# Editing a minibinder against a HEPN AbiU2-like protein

The target is a HEPN AbiU2-like domain-containing protein from the Parcubacteria group.

Target sequence: MFNKTGFENIIWDFLFTYRQFLLNGYLHKRVNHEAYEKNPATWNTLLLSLEAGTLLGLAKLLERNKDFGRRFDKEELNTISDKIMKIRNTHMAHNDLSKKRNQISFLQENQLTGSDIISMFDVLKERAIQYQKNLRFEIDVQNLFTQSQNNALNDLDSWLKSFKAEL

Starting binder: MTIEEAVEELKEALDAAGDDVEKIEEAKDDFFETVKKNFKSLKELKKVARIVHLTIILPSDRGIFFQRGILRLILRILEELGS

Structure prediction before any mutation:
Amino acid sequence: MFNKTGFENIIWDFLFTYRQFLLNGYLHKRVNHEAYEKNPATWNTLLLSLEAGTLLGLAKLLERNKDFGRRFDKEELNTISDKIMKIRNTHMAHNDLSKKRNQISFLQENQLTGSDIISMFDVLKERAIQYQKNLRFEIDVQNLFTQSQNNALNDLDSWLKSFKAEL
Amino acid sequence: MTIEEAVEELKEALDAAGDDVEKIEEAKDDFFETVKKNFKSLKELKKVARIVHLTIILPSDRGIFFQRGILRLILRILEELGS
Repeated sequence: MFNKTGFENIIWDFLFTYRQFLLNGYLHKRVNHEAYEKNPATWNTLLLSLEAGTLLGLAKLLERNKDFGRRFDKEELNTISDKIMKIRNTHMAHNDLSKKRNQISFLQENQLTGSDIISMFDVLKERAIQYQKNLRFEIDVQNLFTQSQNNALNDLDSWLKSFKAEL
Repeated sequence: MTIEEAVEELKEALDAAGDDVEKIEEAKDDFFETVKKNFKSLKELKKVARIVHLTIILPSDRGIFFQRGILRLILRILEELGS
């Protein structure tokens, strides 16, 4: 178990990971925006970077296997967790052209959907709320989650509107 | 051949490939060569990128690593053919 500072660090790592997931989804849905047309390679680089950040961030949370990342009661969640950890471990592997097809096959065997990722965020959020209550931490996890979602939506839309206004 | 026709051919090949990694990679390589042959301007290549995203990535429920593979194909097209 962890103290207040340890809990706060987990929550901020969680919110940072969650923000990357939300931004990835928003950028996917906005490829008709004129900023995409100007810089599609940069846009796709951001999408790839945010995906990697989301998965590595989840792995960081889940590697705390004695507390925050401990096994779940539902085996389907444990399967998702195992896939995330396997993918993180493979990201530590060296690049090798002879291993490209093995790497592609490995990722396909450990495929994750957006729904799988949402399920993992949902259960970890519930776990954080339970810790908040049981340990009487002052952090309002539900409010921070809602605030992060609203900020990600509003800030990106505002930023993209400023690009359009300059045309 | 239009960009939309080329992207539809990629989509059909990917749908037919299912989870067969060798067929998926073959479809991507074939598409790269089709784009290289038929679309020369940067403007056309940017449209290819957008149409692939709209037609193949956004409607897909095949998983995040499928999408990642297609995003990498788009980057390959933009970087190798757009320079």

All structures here are computed, and whether an edit strengthens, weakens or maintains binding is predicted rather than measured.

## Ile64Glu

The binder's Ile64, in helix 4, rests against target Leu55, Leu112 and Thr113, while its backbone hydrogen-bonds to Gln111 and Leu112. With glutamate here, the variant comes out far behind the starting design in the prediction. No reliable bound arrangement emerges, probably because a charge is costly to bury among leucines.

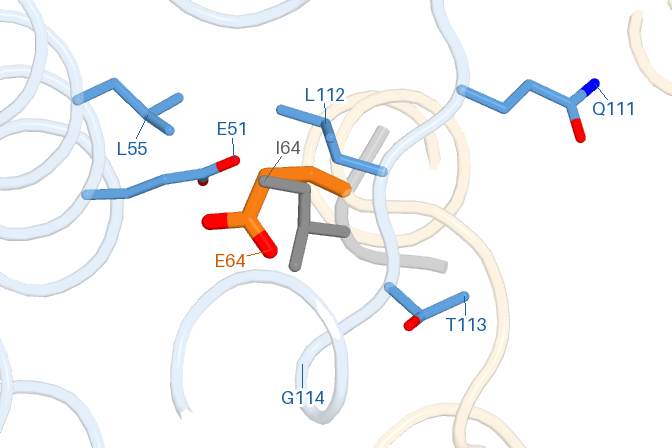
Ile64Glu near target Leu55, Leu112 and Thr113, with the old side chain gray, the new one orange and target residues blue. Only one of the repeated predictions is pictured each time, with dashes for its possible hydrogen bonds; only those that persist from model to model count as bonds in the text.

## Arg50Phe

Arg50, in binder helix 3, lies against target Tyr36. Phenylalanine is expected to hurt binding badly, and the model cannot place the binder with confidence. A ring might seem a natural partner for tyrosine, but the site may need arginine's flexibility and polar tip.

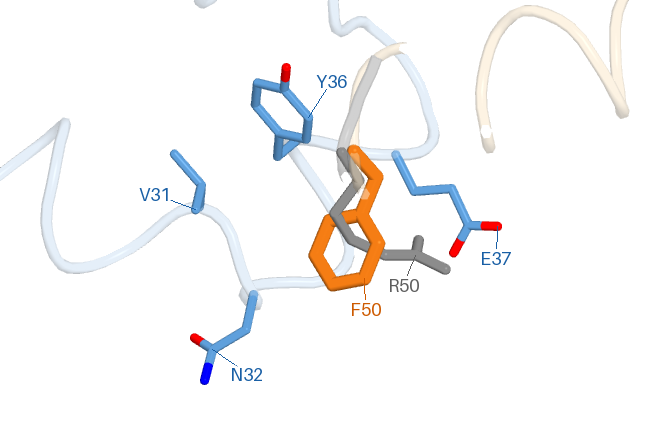
Arg50Phe with target Val31, Asn32, Tyr36 and Glu37.

## Phe65Leu

In binder helix 4, Phe65 touches target Leu55, Ile87, Leu107 and Gln111. The leucine variant is predicted to bind more weakly. It keeps Leu107 and Gln111, including a hydrogen bond from its own backbone to the latter, but loses Leu55 and Ile87. Leucine seems too small to fill this hydrophobic pocket.

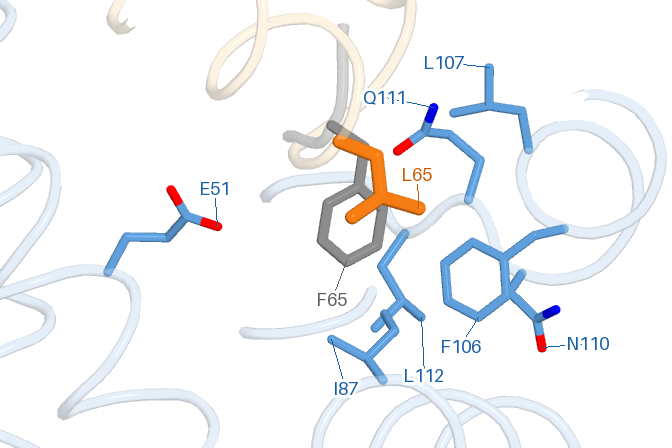
Phe65Leu beside target Ile87, Leu107 and Gln111.

## Arg50Ile

Isoleucine replaces the binder arginine that leans on target Tyr36. The prediction puts this variant far behind, with no dependable docking position. Like phenylalanine, isoleucine is uncharged and cannot hydrogen-bond through its side chain, which suggests that hydrophobic contact is insufficient here.

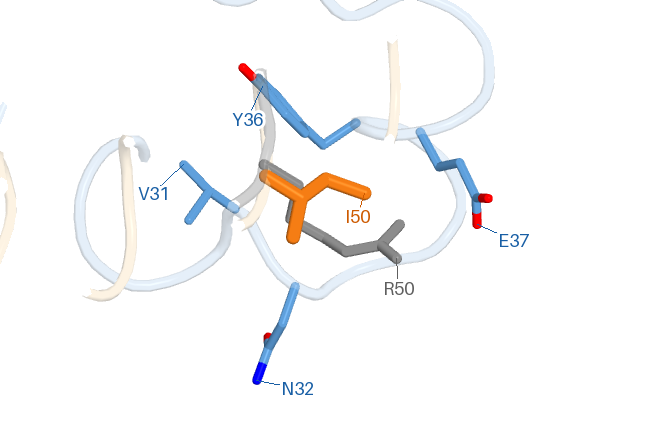
Arg50Ile with target Val31, Asn32, Tyr36 and Glu37.

## Glu79Lys

Glu79, late in binder helix 4, only grazes target Ala41. Reversing its charge is predicted to tighten binding, and this variant becomes the best design so far. Lys79 has no persistent partner on the target, so direct contacts do not explain the gain. A change in overall electrostatics is one possibility.

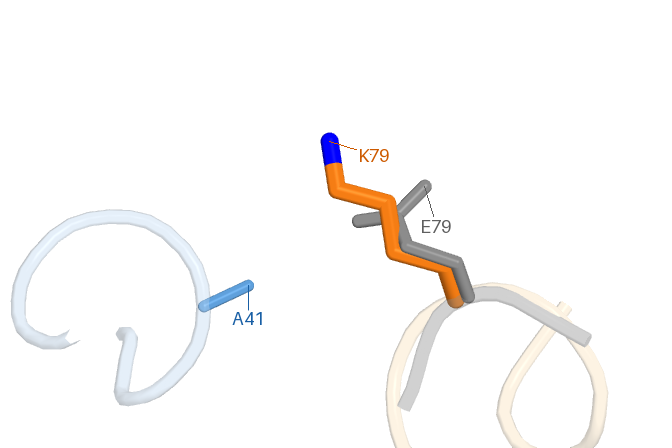
Glu79Lys near target Ala41.

## Arg50Lys

In the model of the best design so far, binder Arg50 touches target Tyr36, forms a salt bridge with Glu37 and hydrogen-bonds to the Val31 backbone. Lysine comes out behind in the prediction.

It preserves the salt bridge and touches Asn32 and Tyr36, but the Val31 bond disappears, as does the bond from binder Lys46 to the target's Glu37 backbone. Positive charge appears to do part of the job, with arginine's branched tip adding hydrogen bonds that lysine cannot match.

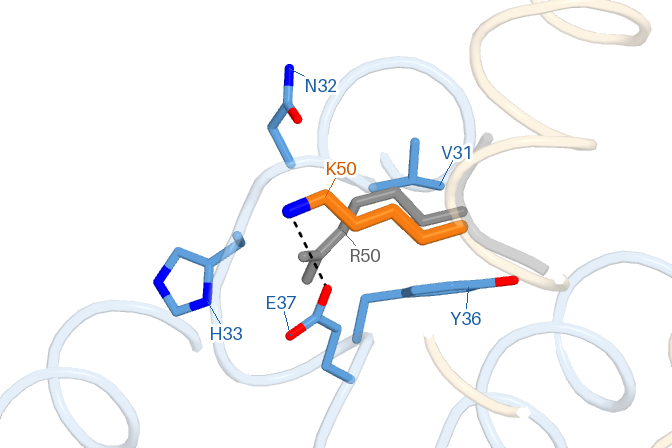
Arg50Lys among target Val31, Asn32, Tyr36 and Glu37.

## Leu54Phe

Leu54, in binder helix 3, sits against target Val31 and Asn32. Enlarging it to phenylalanine is expected to hurt. The ring makes no lasting target contact, and binder Ile64 loses touch with target Thr113. The larger side chain probably cannot settle where leucine fits.

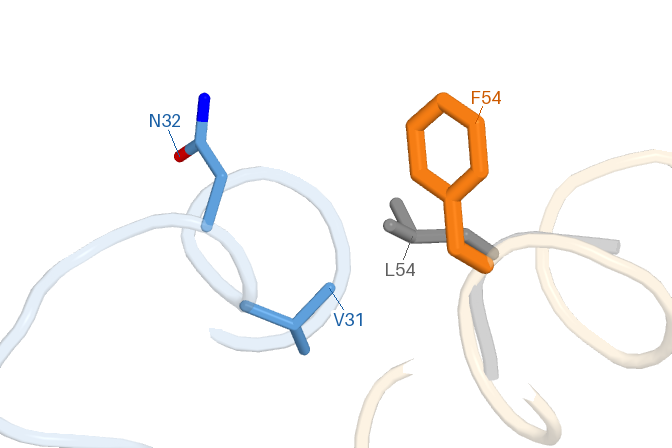
Leu54Phe beside target Val31 and Asn32.

## Phe66Asn

Phe66, in binder helix 4, merely brushes target Gln111. With asparagine, predicted binding is much weaker. Asn66 finds no steady partner, and distant contacts rearrange: binder Asp19 shifts from target Gln108 to Gln111, and binder Glu22 loses its salt bridge with target Arg101. The phenylalanine may support the binder's own fold, holding other interface residues in position.

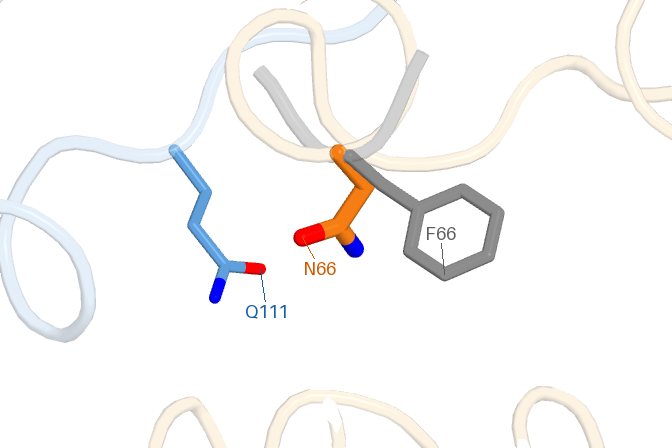
Phe66Asn near target Gln111.

## Asp19Ser

From a binder loop, Asp19 hydrogen-bonds to target Gln108. The serine variant falls behind the best design so far in the prediction. Ser19 hardly reaches Gln108, and binder Glu25 and Phe65 lose contact with target Ile104 and Leu55, respectively. Serine is likely too short to maintain the bond.

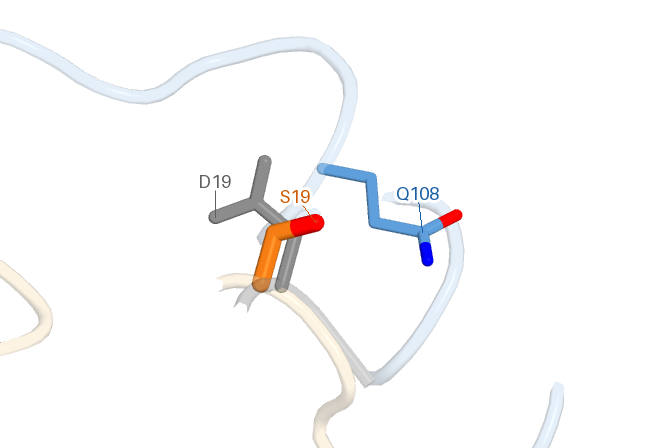
Asp19Ser beside target Gln108.

## Phe65Leu on the Lys79 background

With Lys79 present, binder Phe65 still spans target Leu55, Ile87, Leu107 and Gln111. Leucine is again predicted to weaken binding. It gives up Leu55 and Ile87 as before, and binder Asp19 and Arg62 lose their hydrogen bonds to target Gln108 and Gln111. The repeated result supports a need for the ring's bulk.

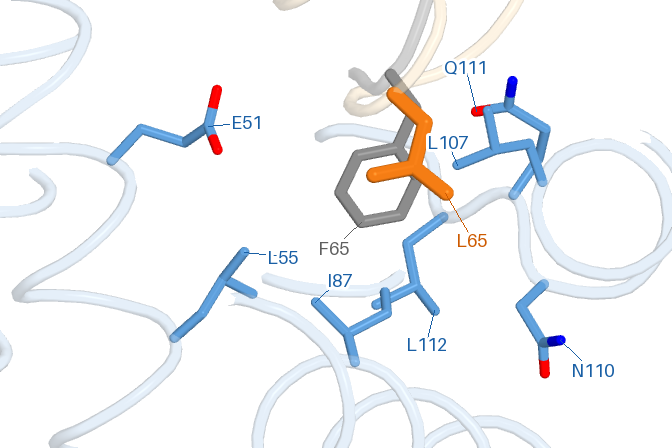
Phe65Leu among target Leu55, Ile87, Leu107 and Gln111.

## Leu71Phe

Leu71, midway along binder helix 4, nestles against target Asn44, Leu47 and Leu48. Phenylalanine is expected to hurt greatly, leaving no trustworthy model of the complex. Both side chains are hydrophobic, so the likely problem is a rigid ring crowding a space that suits leucine.

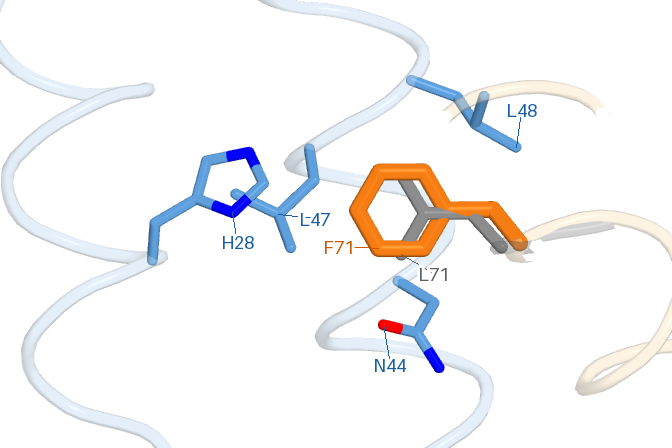
Leu71Phe with target His28, Asn44, Leu47 and Leu48.

## Leu78Ile

Further along binder helix 4, Leu78 covers target Pro40 and Ala41. Its isomer isoleucine comes out behind in the prediction. Ile78 loses Pro40 and barely meets Ala41, and new contacts elsewhere do not compensate. Branching closer to the backbone probably puts its bulk in the wrong place.

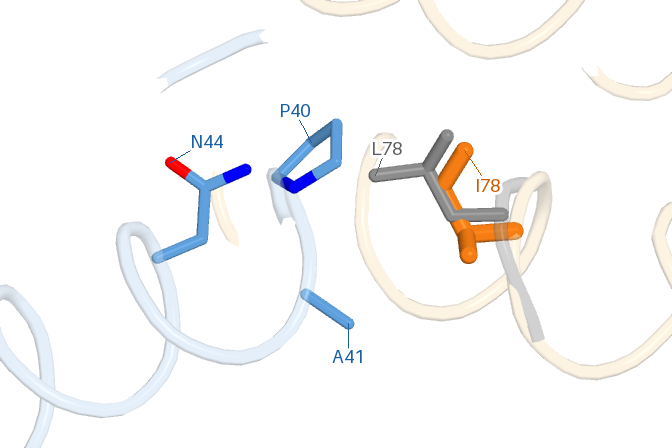
Leu78Ile near target Pro40, Ala41 and Asn44.

## Ile64Lys

Binder Ile64 contacts target Leu55, Leu112 and Thr113, with backbone hydrogen bonds to Gln111 and Leu112. The lysine variant is predicted to bind more weakly. Only a glancing contact with Thr113 survives, and binder Arg62 and Glu22 lose their links to target Gln111 and Arg101. Together with the glutamate result, this suggests that the patch disfavors either charge.

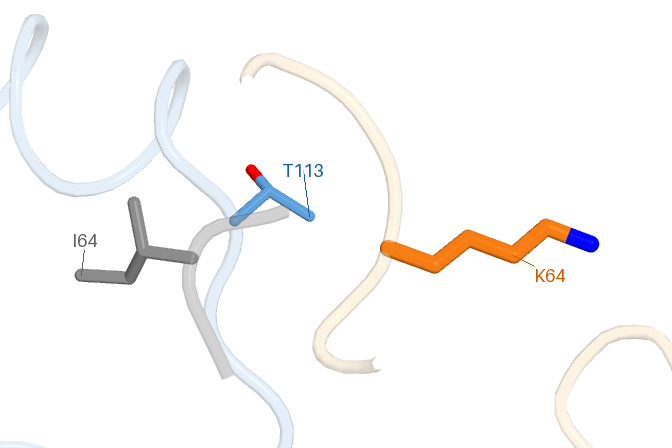
Ile64Lys near target Thr113, with the old binder overlaid on the new pose.

## Leu75Gln

Leu75, in binder helix 4, rests on target Ala41. Glutamine comes out ahead in the prediction and joins Lys79 in the best design so far.

Gln75 keeps the Ala41 contact and hydrogen-bonds to that residue's backbone, as well as to target Asn44 and Thr45. Its amide can both donate and accept hydrogen bonds, which likely suits this polar stretch of target helix better than leucine does.

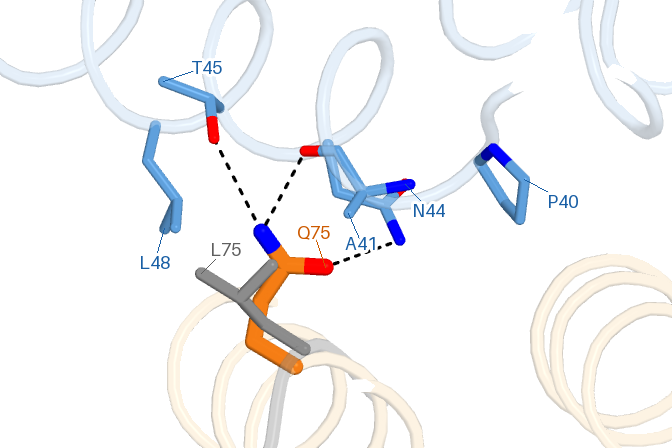
Leu75Gln among target Ala41, Asn44 and Thr45.

## His53Ile

His53, in binder helix 3, hydrogen-bonds to target His28 and touches Val31. The prediction for isoleucine is much weaker binding. Ile53 meets Val31 and Tyr36 but cannot bond to His28, and the backbones of binder Arg62 and Ile64 lose their bonds to target Gln111. Histidine's polar ring may help align the wider interface.

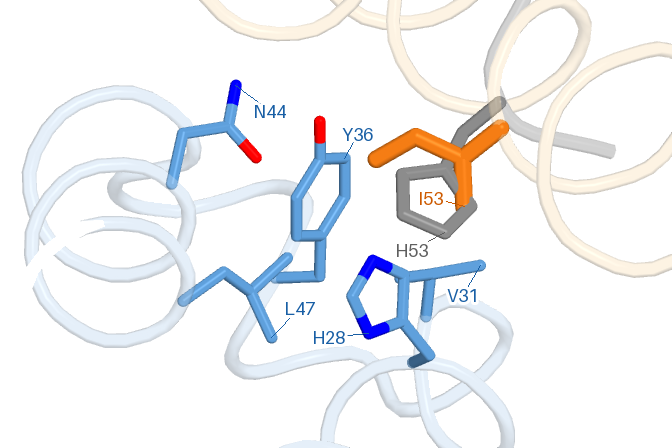
His53Ile near target His28, Val31 and Tyr36.

## Arg62Leu

Arg62, in the binder loop before helix 4, hydrogen-bonds to target Gln111 through its backbone. Leucine is expected to hurt substantially. The bond vanishes, Leu62 just skims target Thr113 and Gly114, and binder Asp19 loses its bond to target Gln108. Since leucine has the same backbone atoms, the effect is probably indirect, perhaps through loop shape or lost charge.

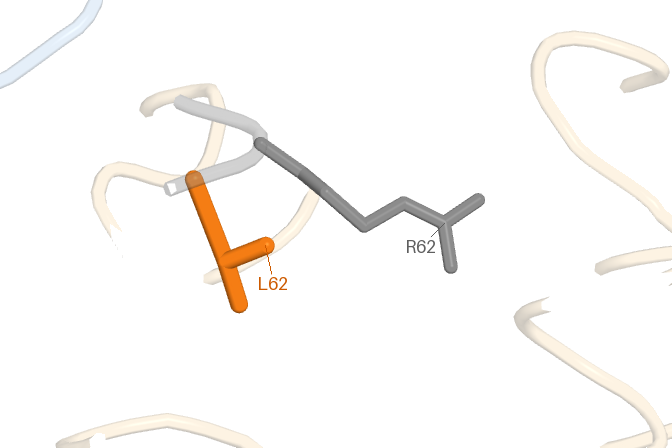
Arg62Leu, with no target residue close enough to be drawn.

## Arg68Phe

Arg68, in binder helix 4, forms a salt bridge with target Glu51. The phenylalanine variant lands far behind in the prediction. Its ring touches target Leu48 and Glu51 but offers no charge, probably leaving the glutamate covered without a partner.

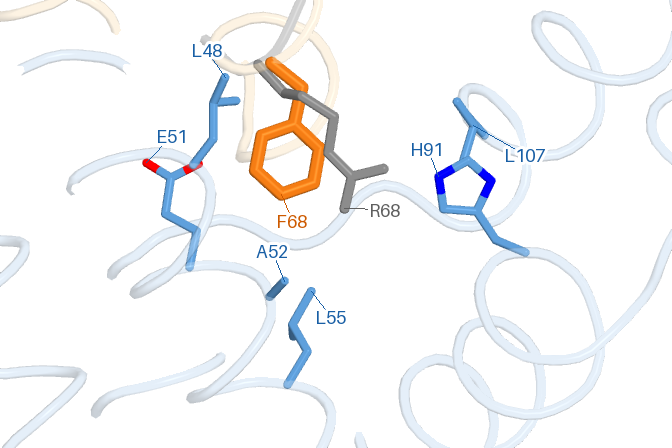
Arg68Phe beside target Leu48, Glu51 and Leu55.

## The best design

The best design overall carries Leu75Gln + Glu79Lys. It is predicted to bind much more tightly than the starting design, and its interface is modelled with confidence.

Final binder: MTIEEAVEELKEALDAAGDDVEKIEEAKDDFFETVKKNFKSLKELKKVARIVHLTIILPSDRGIFFQRGILRLIQRILKELGS

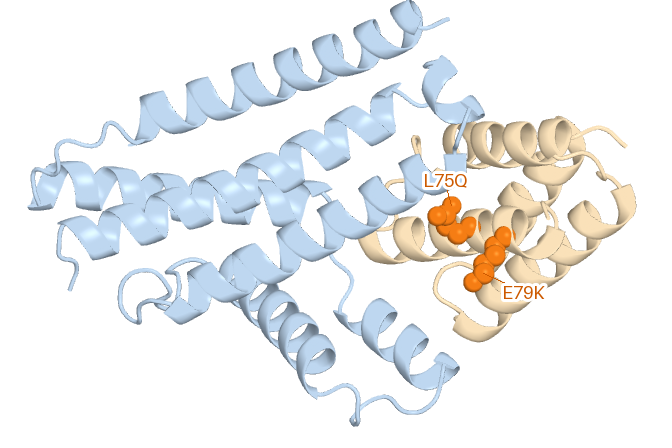
The final complex, with the target pale blue, the binder pale orange and the changed side chains as orange spheres.

## What this target wants from a binder

The predictions favor closely fitted hydrophobic side chains along binder helix 4: Ile64 against target Leu55 and Leu112, Phe65 reaching Ile87 and Leu107, Leu71 against Leu47 and Leu48, and Leu78 over Pro40 and Ala41. In helix 3, leucine is preferred at binder position 54, beside target Val31.

Around these, the predictions favor matched polar partners: binder Arg68 for target Glu51, Arg50 for Glu37 and the Val31 backbone, His53 for His28, Asp19 for Gln108, and Gln75 for Ala41, Asn44 and Thr45. They also prefer the binder's Arg62, Phe66 and Lys79, although these side chains have little direct contact with the target.

The edits to avoid, by these predictions, are a charge at binder position 64, shorter side chains at 19 or 65, phenylalanine at 54 or 71, isoleucine at 78, asparagine at 66, and hydrophobic replacements at 50, 53, 62 or 68.